The chemical problem at this site on the terminase is one of mixed character. Its helices display aliphatic side chains among acids, bases and amides, so a binder has to cover greasy surface without burying polar groups that it cannot satisfy. The binder here is a nanobody, numbered sequentially along the chain rather than by an antibody scheme. All the structures and binding outcomes that follow are computed, and none comes from an assay.

The target sequence is: MAIKKELTKEERVKKEINRLKRIYKDMPKDTLLVVEGLIVEAADLRVRLEDIRKDLDENGYDEMFSQSENQDPYERERPQARRYISMNKNYQSIMKQLGDYVPKIPPEPKKKSDGFDEFVMDR

The starting nanobody, which has no reliably modelled position on the target, is: QVQLQESGGGLVQAGGSLRLSCAASGSISNANHVGWYRQAPGKQRELVAHSFHSGYKYYADSVKGRFTISRDNAKNTVYLQMNSLKPEDTAVYYCNANLDDGSGNFYDYWGQGTQVTVSS

Here is the predicted structure of the unmutated complex.
């Protein structure tokens, strides 16, 4: 049985920041300055998502809940499951923005700043 | 649907200061980031500053130490304090916010821009 060193949340965030910086290390200096905030935000979100996912894996996505002592419990989604979904959307948005600084298979980009009712297609 | 409106632009002498404001029609407290971009004639739009939900702030090298981004979530307003202005800061400045408007997805929203002109 192996003994594992457990990293703190801060150490995990720094490790992820360093990983992301290596992906972008060959970008011009001005580009790296622009994306640094996105990298830090993405790293923070990823670590938080990992922790929530571990809890969900260990404790399930649902819980038994009763609104009163005289009512039979029923199954409902845990708040952590909702938080995971919401934070994952934040994370995917930030990662998509980071991806825009790396060459992609284009079609011609369309501006997404004009307001709208429709979903953004992933590229 | 969130709308952004910039104000505070104008003509200023080199070395002077301006404060840009960007009023949002909805909450910006949960934006992934808010920011300012600028576009000079004949050039591509460039990032000036970002302020992230985590509290991190990033600035283009050309404005570091001179510009400060801030926000007032209670007023749904983003600011750009511009000090020690130079002629090369002349541009249209655009406010940007990356928001979930209730659809569950995040989108970039843009203002119409405000002109800043710095004379030598």
């Amino acid at each position: 049985m192996a003994i594992k060193k457990e990293l703190t949340k801060e150490e995990r965030v720094k490790k992820e920041i360093n990983r992301l910086k290596r992906i972008y290390k060959d970008m011009p200096k001005d580009t790296l300055l622009v994306v640094e905030g996105l990298i830090v935000e993405a790293a923070d979100l990823r670590v938080r998502l990992e922790d929530i996912r571990k809890d969900l894996d260990e404790n399930g996505y649902d819980e038994m809940f009763s609104q009163s002592e005289n009512q039979d419990p029923y199954e409902r989604e845990r708040p952590q499951a909702r938080r995971y979904i919401s934070m994952n959307k934040n994370y995917q948005s930030i990662m998509k923005q980071l991806g825009d600084y790396v060459p992609k298979i284009p079609p011609e980009p369309k501006k997404k700043s004009d307001g709208f009712d429709e979903f953004v297609m992933d590229r | 649907q969130v709308q952004l409106q910039e104000s505070g632009g104008g003509l200023v002498q080199a070395g002077g200061s301006l404060r840009l404001s960007c009023a949002a029609s909805g909450s910006i407290s949960n934006a992934n980031h808010v920011g300012w971009y600028r576009q000079a004639p004949g050039k591509q739009r460039e990032l000036v500053a970002h302020s992230f939900h985590s509290g991190y702030k990033y600035y283009a090298d050309s404005v570091k130490g001179r510009f400060t981004i801030s926000r007032d979530n209670a007023k749904n307003t983003v600011y750009l304090q511009m000090n020690s202005l130079k002629p090369e800061d002349t541009a249209v400045y655009y406010c940007n916010a990356n928001l979930d408007d209730g659809s569950g997805n995040f989108y970039d929203y843009w203002g119409q821009g405000t002109q800043v002109t710095v004379s030598s």

The first mutant changes N to L at position 32, in the nanobody's CDR1, and is predicted to bind more weakly than the start. A polar amide becomes a hydrocarbon of similar size, but neither version settles into a credible complex, so contacts cannot explain the difference. The start remains the running best.

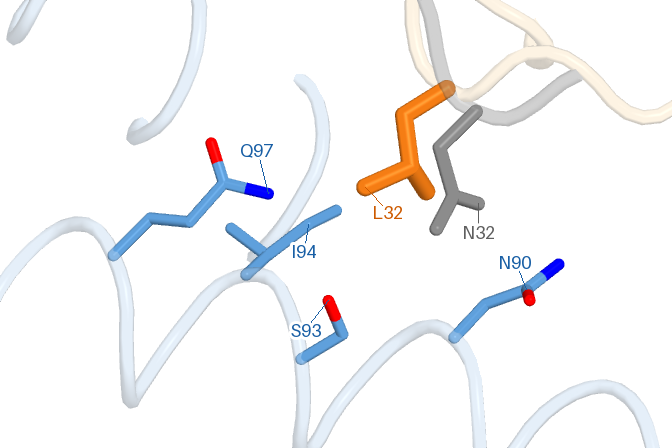
N to L at binder position 32 with target N90, S93, I94 and Q97, showing the old side chain in gray, the new one in orange and the target's residues in blue. Dashes in these pictures mark polar contacts in a single prediction; a bond that most other predictions lack is treated as absent in the text.

Changing Y to L at position 58, in CDR2, gives a far better predicted binder. Where the tyrosine version has no dependable pose, the leucine rests against target L33. Leucine against leucine is a natural hydrophobic pairing, and the smaller side chain, with no hydroxyl to accommodate, may let the nanobody seat itself. This mutant becomes the running best.

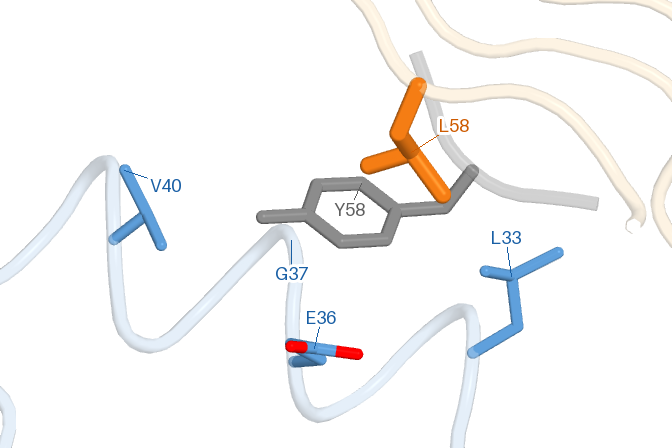
Y to L at binder position 58, with target L33, E36, G37 and V40.

H to Y at position 53, also in CDR2, is computed to be favorable. The histidine only grazes target E41, whereas the tyrosine lies against target L45, M87 and N90, spanning two helices. New backbone hydrogen bonds also appear, from binder N30 to target N90 and from binder S54 to target R48. The larger ring probably fills a partly hydrophobic space and steadies the loops around it. The edit is carried forward alongside L58.

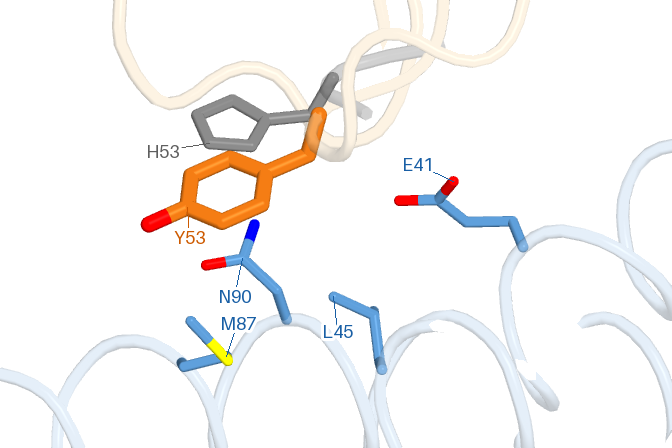
H to Y at binder position 53, with target E41, L45, M87 and N90.

In CDR3, N to D at position 105 leaves predicted binding about the same. Neither residue makes lasting contact with the target, so the added negative charge presumably has nothing to attract or repel. The running best keeps its asparagine.

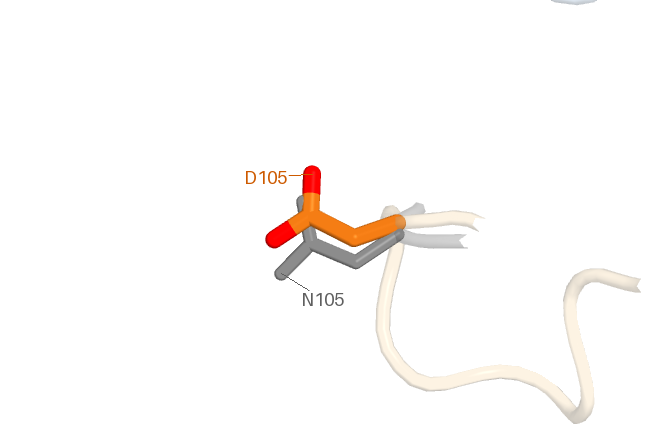
N to D at binder position 105, with no target residue near enough to draw.

The mutant with A to D at position 31, in CDR1, is strongly disfavored by the calculation. The alanine just brushes target N90, and with aspartate the complex is no longer well defined. A larger, strongly hydrated side chain may be hard to fit here without shifting the loop. The alanine stays.

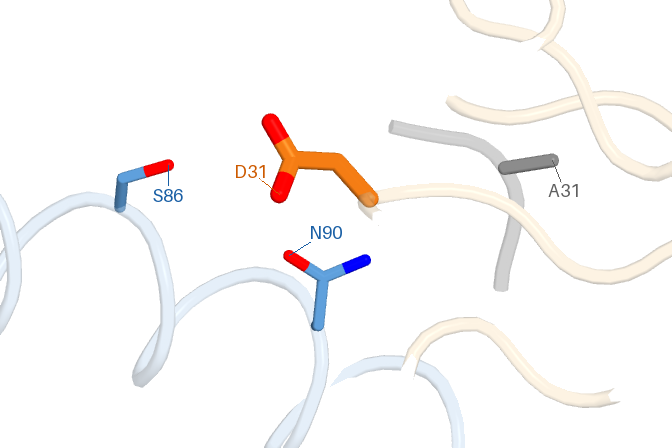
A to D at binder position 31, laid onto the earlier design's pose, with target S86 and N90.

With Y to W at position 56, in CDR2, the nanobody is a poorer predicted binder. The tyrosine sits on target V40, and the tryptophan keeps that contact while also reaching target G37. The contacts do not explain the loss, but they show that touching more of the target need not help. Tyrosine is retained.

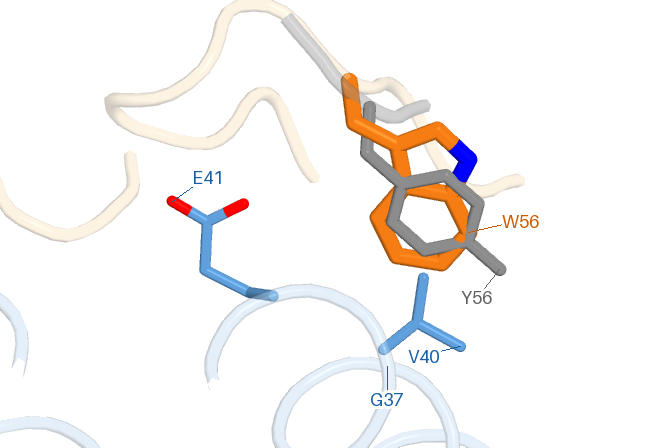
Y to W at binder position 56, with target G37, V40 and E41.

S to W at position 54, in the same loop, is predicted to bind far more weakly. The serine does a great deal for its size: it hydrogen-bonds to target E41, makes backbone hydrogen bonds with target E41 and R48, and nestles against target D44. With tryptophan, no trustworthy pose remains. An indole probably cannot fit among these charged residues or stand in for the hydroxyl, and the edit is dropped.

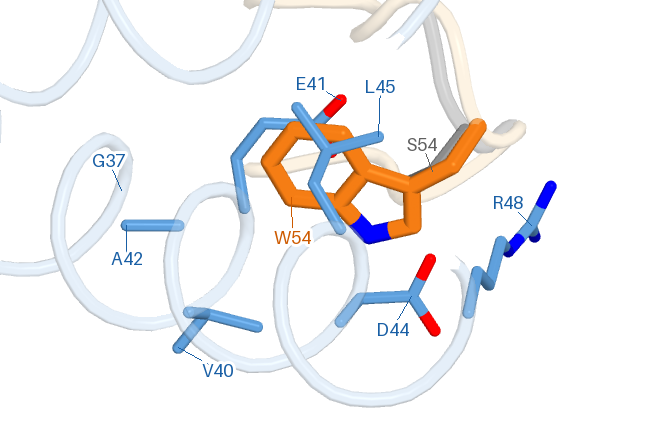
S to W at binder position 54, laid onto the earlier design's pose, with target residues including E41, D44, L45 and R48.

N to Y at position 32 is far inferior by the score. Now that the running best has a defined pose, the asparagine's role is visible: it hydrogen-bonds to target N90 and S93 while leaning on target I94. The tyrosine mutant cannot be placed with confidence. A compact amide that both donates and accepts hydrogen bonds seems suited to these polar partners, which may also bear on the earlier leucine result. Asparagine stays.

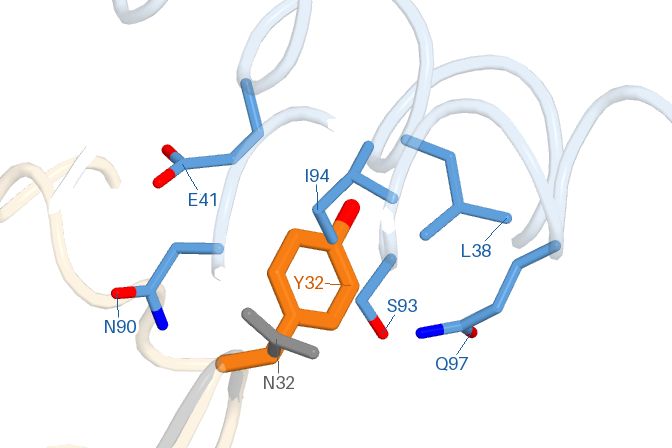
N to Y at binder position 32, laid onto the earlier design's pose, with target residues including N90, S93, I94 and Q97.

Next door, A to Q at position 31 is computed to be highly unfavorable. The glutamine gains a backbone hydrogen bond to target N90, but the backbone bonds from binder N30 to target N90 and from binder S54 to target R48 disappear, as does the contact of framework L47 with target V34. Such scattered losses suggest that the whole nanobody shifts. Since neutral glutamine and charged aspartate both fare badly, size is a likelier cause than charge alone. The running best is unchanged.

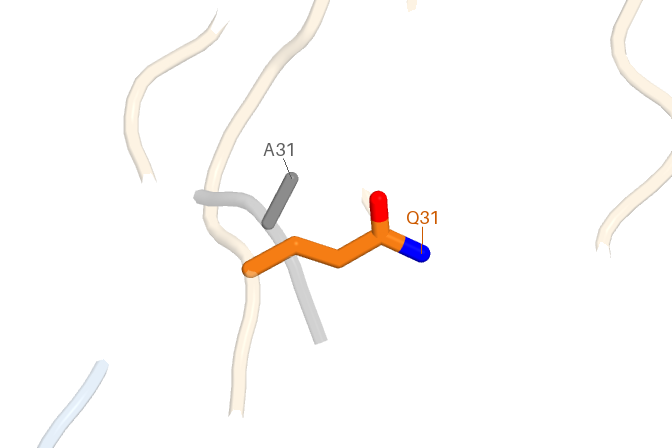
A to Q at binder position 31, with no target residue within drawing distance.

The mutant carrying S to N at position 54 is a much poorer predicted binder. The serine's network with target E41, D44 and R48 gives way to an uncertain pose. Asparagine is polar and only modestly larger, so hydrogen-bonding ability alone appears insufficient, and the short reach of the hydroxyl probably matters. Serine is kept.

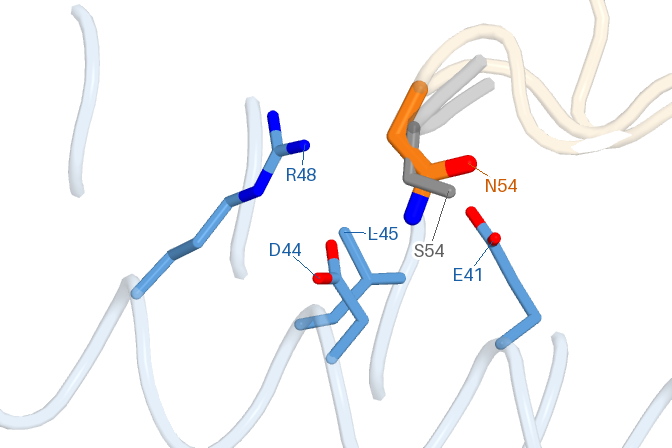
S to N at binder position 54, laid onto the earlier design's pose, with target E41, D44, L45 and R48.

The calculation heavily disfavors F to P at position 52, in CDR2. The phenylalanine lies over target G37 and E41, where the glycine's lack of a side chain leaves room for a flat ring to approach the helix. The proline mutant finds no convincing pose. It gives up that aromatic surface and may also distort the loop, and it is set aside.

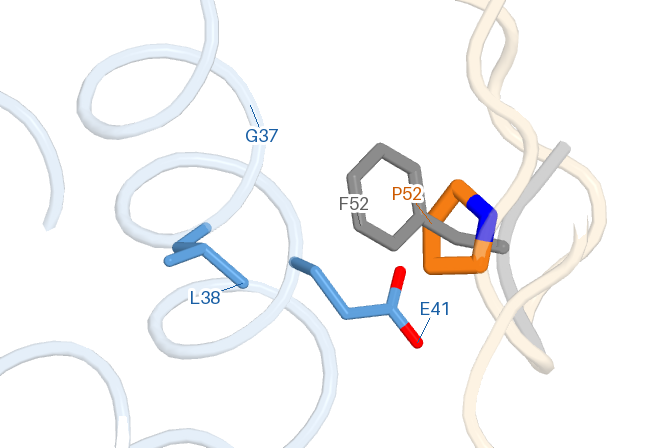
F to P at binder position 52, laid onto the earlier design's pose, with target G37, L38 and E41.

With H to F at position 33, in CDR1, the nanobody is predicted to bind more tightly. The histidine hydrogen-bonds to target Q97; the phenylalanine gives up that bond and presses against target I94 instead. Covering the isoleucine with a nonpolar ring is apparently worth more than a polar bond that water could also supply. This mutant, carrying F33, Y53 and L58, is the new running best.

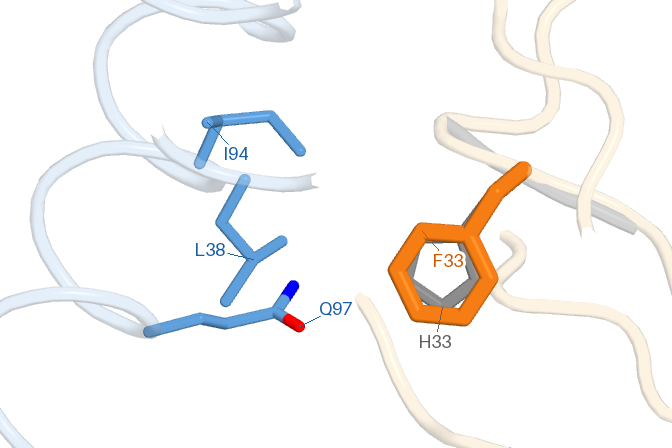
H to F at binder position 33, with target L38, I94 and Q97.

S to Y at position 54 is far inferior by the score. The serine's bonds to target E41 and R48 and its fit against target D44 again yield to an ill-defined complex. Tyrosine offers a hydroxyl, but at the far end of a ring. Together with tryptophan and asparagine, it points to a space too tight for much more than serine, which stays.

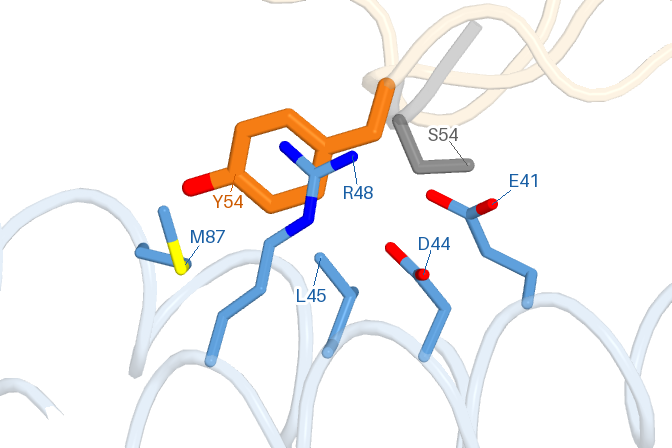
S to Y at binder position 54, laid onto the earlier design's pose, with target E41, D44, L45, R48 and M87.

Y to S at position 53 is predicted to bind much more weakly. The tyrosine makes a backbone hydrogen bond with target E41 and covers target L45, M87 and N90. Serine hydrogen-bonds to E41 but loses all that packing, and the backbone bond from binder S54 to target R48 goes too. Binder N32, F52 and Y56 pick up contacts with target N90, L38 and G37, respectively, which evidently do not compensate. As with histidine, the inference is that this position needs a large ring, and tyrosine remains.

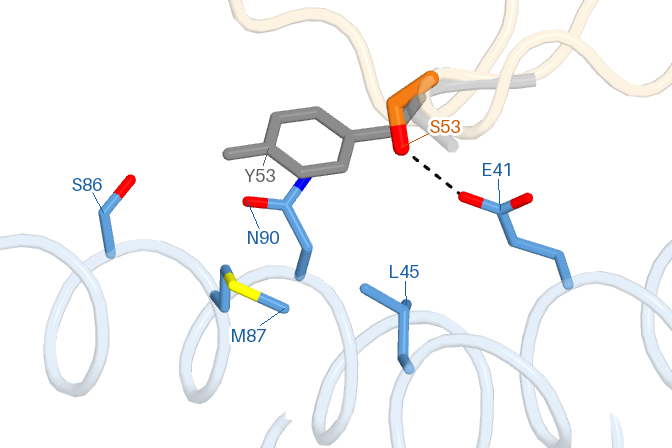
Y to S at binder position 53, with target E41, L45, S86, M87 and N90.

Changing F to T at position 52 is computed to be very unfavorable. The ring that covers target G37 and E41 is gone, and no reliable pose emerges. Threonine lacks proline's backbone constraint yet fares similarly, so the missing aromatic surface is the simplest explanation for both. Phenylalanine is retained.

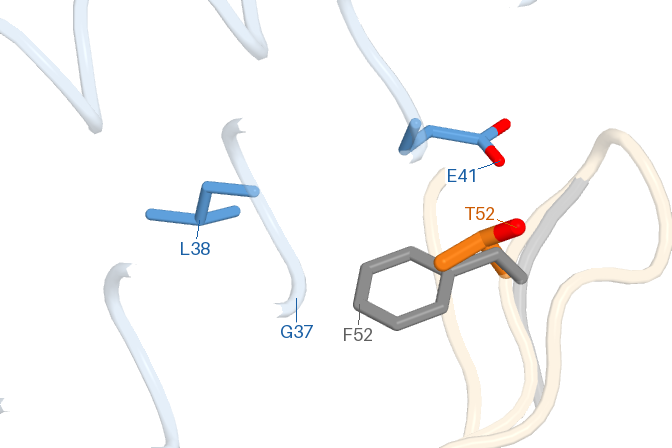
F to T at binder position 52, laid onto the earlier design's pose, with target G37, L38 and E41.

N to W at position 32 makes a far poorer predicted binder. In place of the asparagine's hydrogen bonds to target N90 and S93 and its contact with target I94, there is only an unresolved complex. Leucine, tyrosine and tryptophan all remove the amide, and the two aromatics probably add crowding. The edit is not kept.

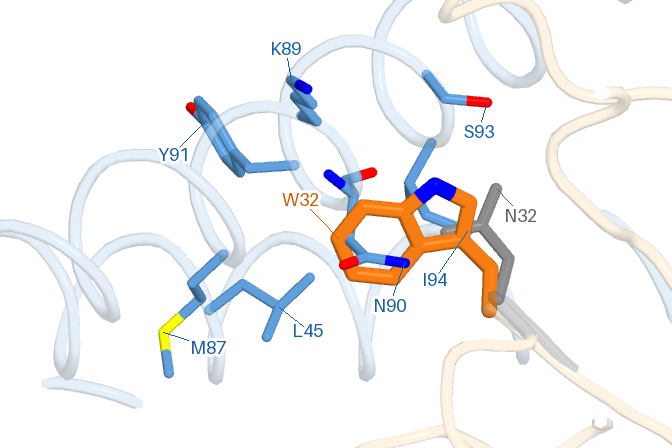
N to W at binder position 32, laid onto the earlier design's pose, with target residues including M87, N90, S93 and I94.

The best design overall combines three edits: Y to L at position 58, H to Y at position 53 and H to F at position 33. It is a far better predicted binder than the start, and its interface is modelled with confidence.

Its sequence is: QVQLQESGGGLVQAGGSLRLSCAASGSISNANFVGWYRQAPGKQRELVAHSFYSGYKLYADSVKGRFTISRDNAKNTVYLQMNSLKPEDTAVYYCNANLDDGSGNFYDYWGQGTQVTVSS

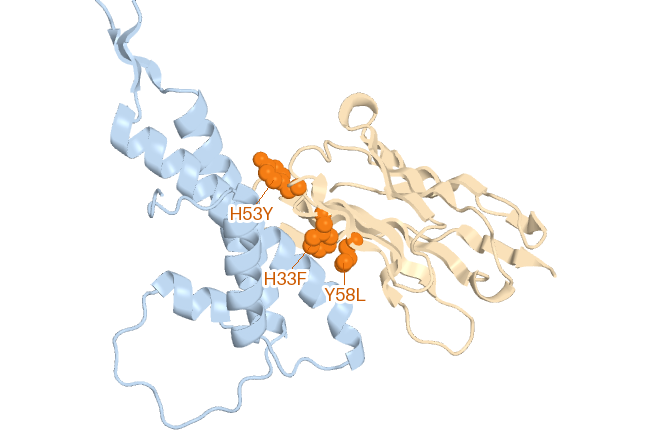
The whole final complex, with the target in pale blue, the binder in pale orange and the side chains that differ from the start as orange spheres.

On this target, the predictions favor nonpolar surface on the exposed hydrophobic residues, with small polar side chains serving the polar ones between them. CDR2 carries much of the interface, with leucine at 58 against target L33, a flat aromatic at 52 over G37 and E41, tyrosine at 53 across L45, M87 and N90, and tyrosine at 56 on V40. Position 54 calls for serine among target E41, D44 and R48. In CDR1, the favored residues are alanine at 31, asparagine at 32 for target N90 and S93, and phenylalanine at 33 for target I94. The modelled interface also includes binder N30 with target N90, framework L47 with target L33 and V34, and CDR3 residues N98 and F106 with target Q97 and S93, respectively, though none of these binder positions is varied.

The calculations argue against enlarging positions 31, 54 or 56, replacing the amide at 32 with a hydrophobic or aromatic side chain, and removing the rings at 52 or 53. They also suggest that a new hydrogen bond is a poor trade when it costs well-fitted packing.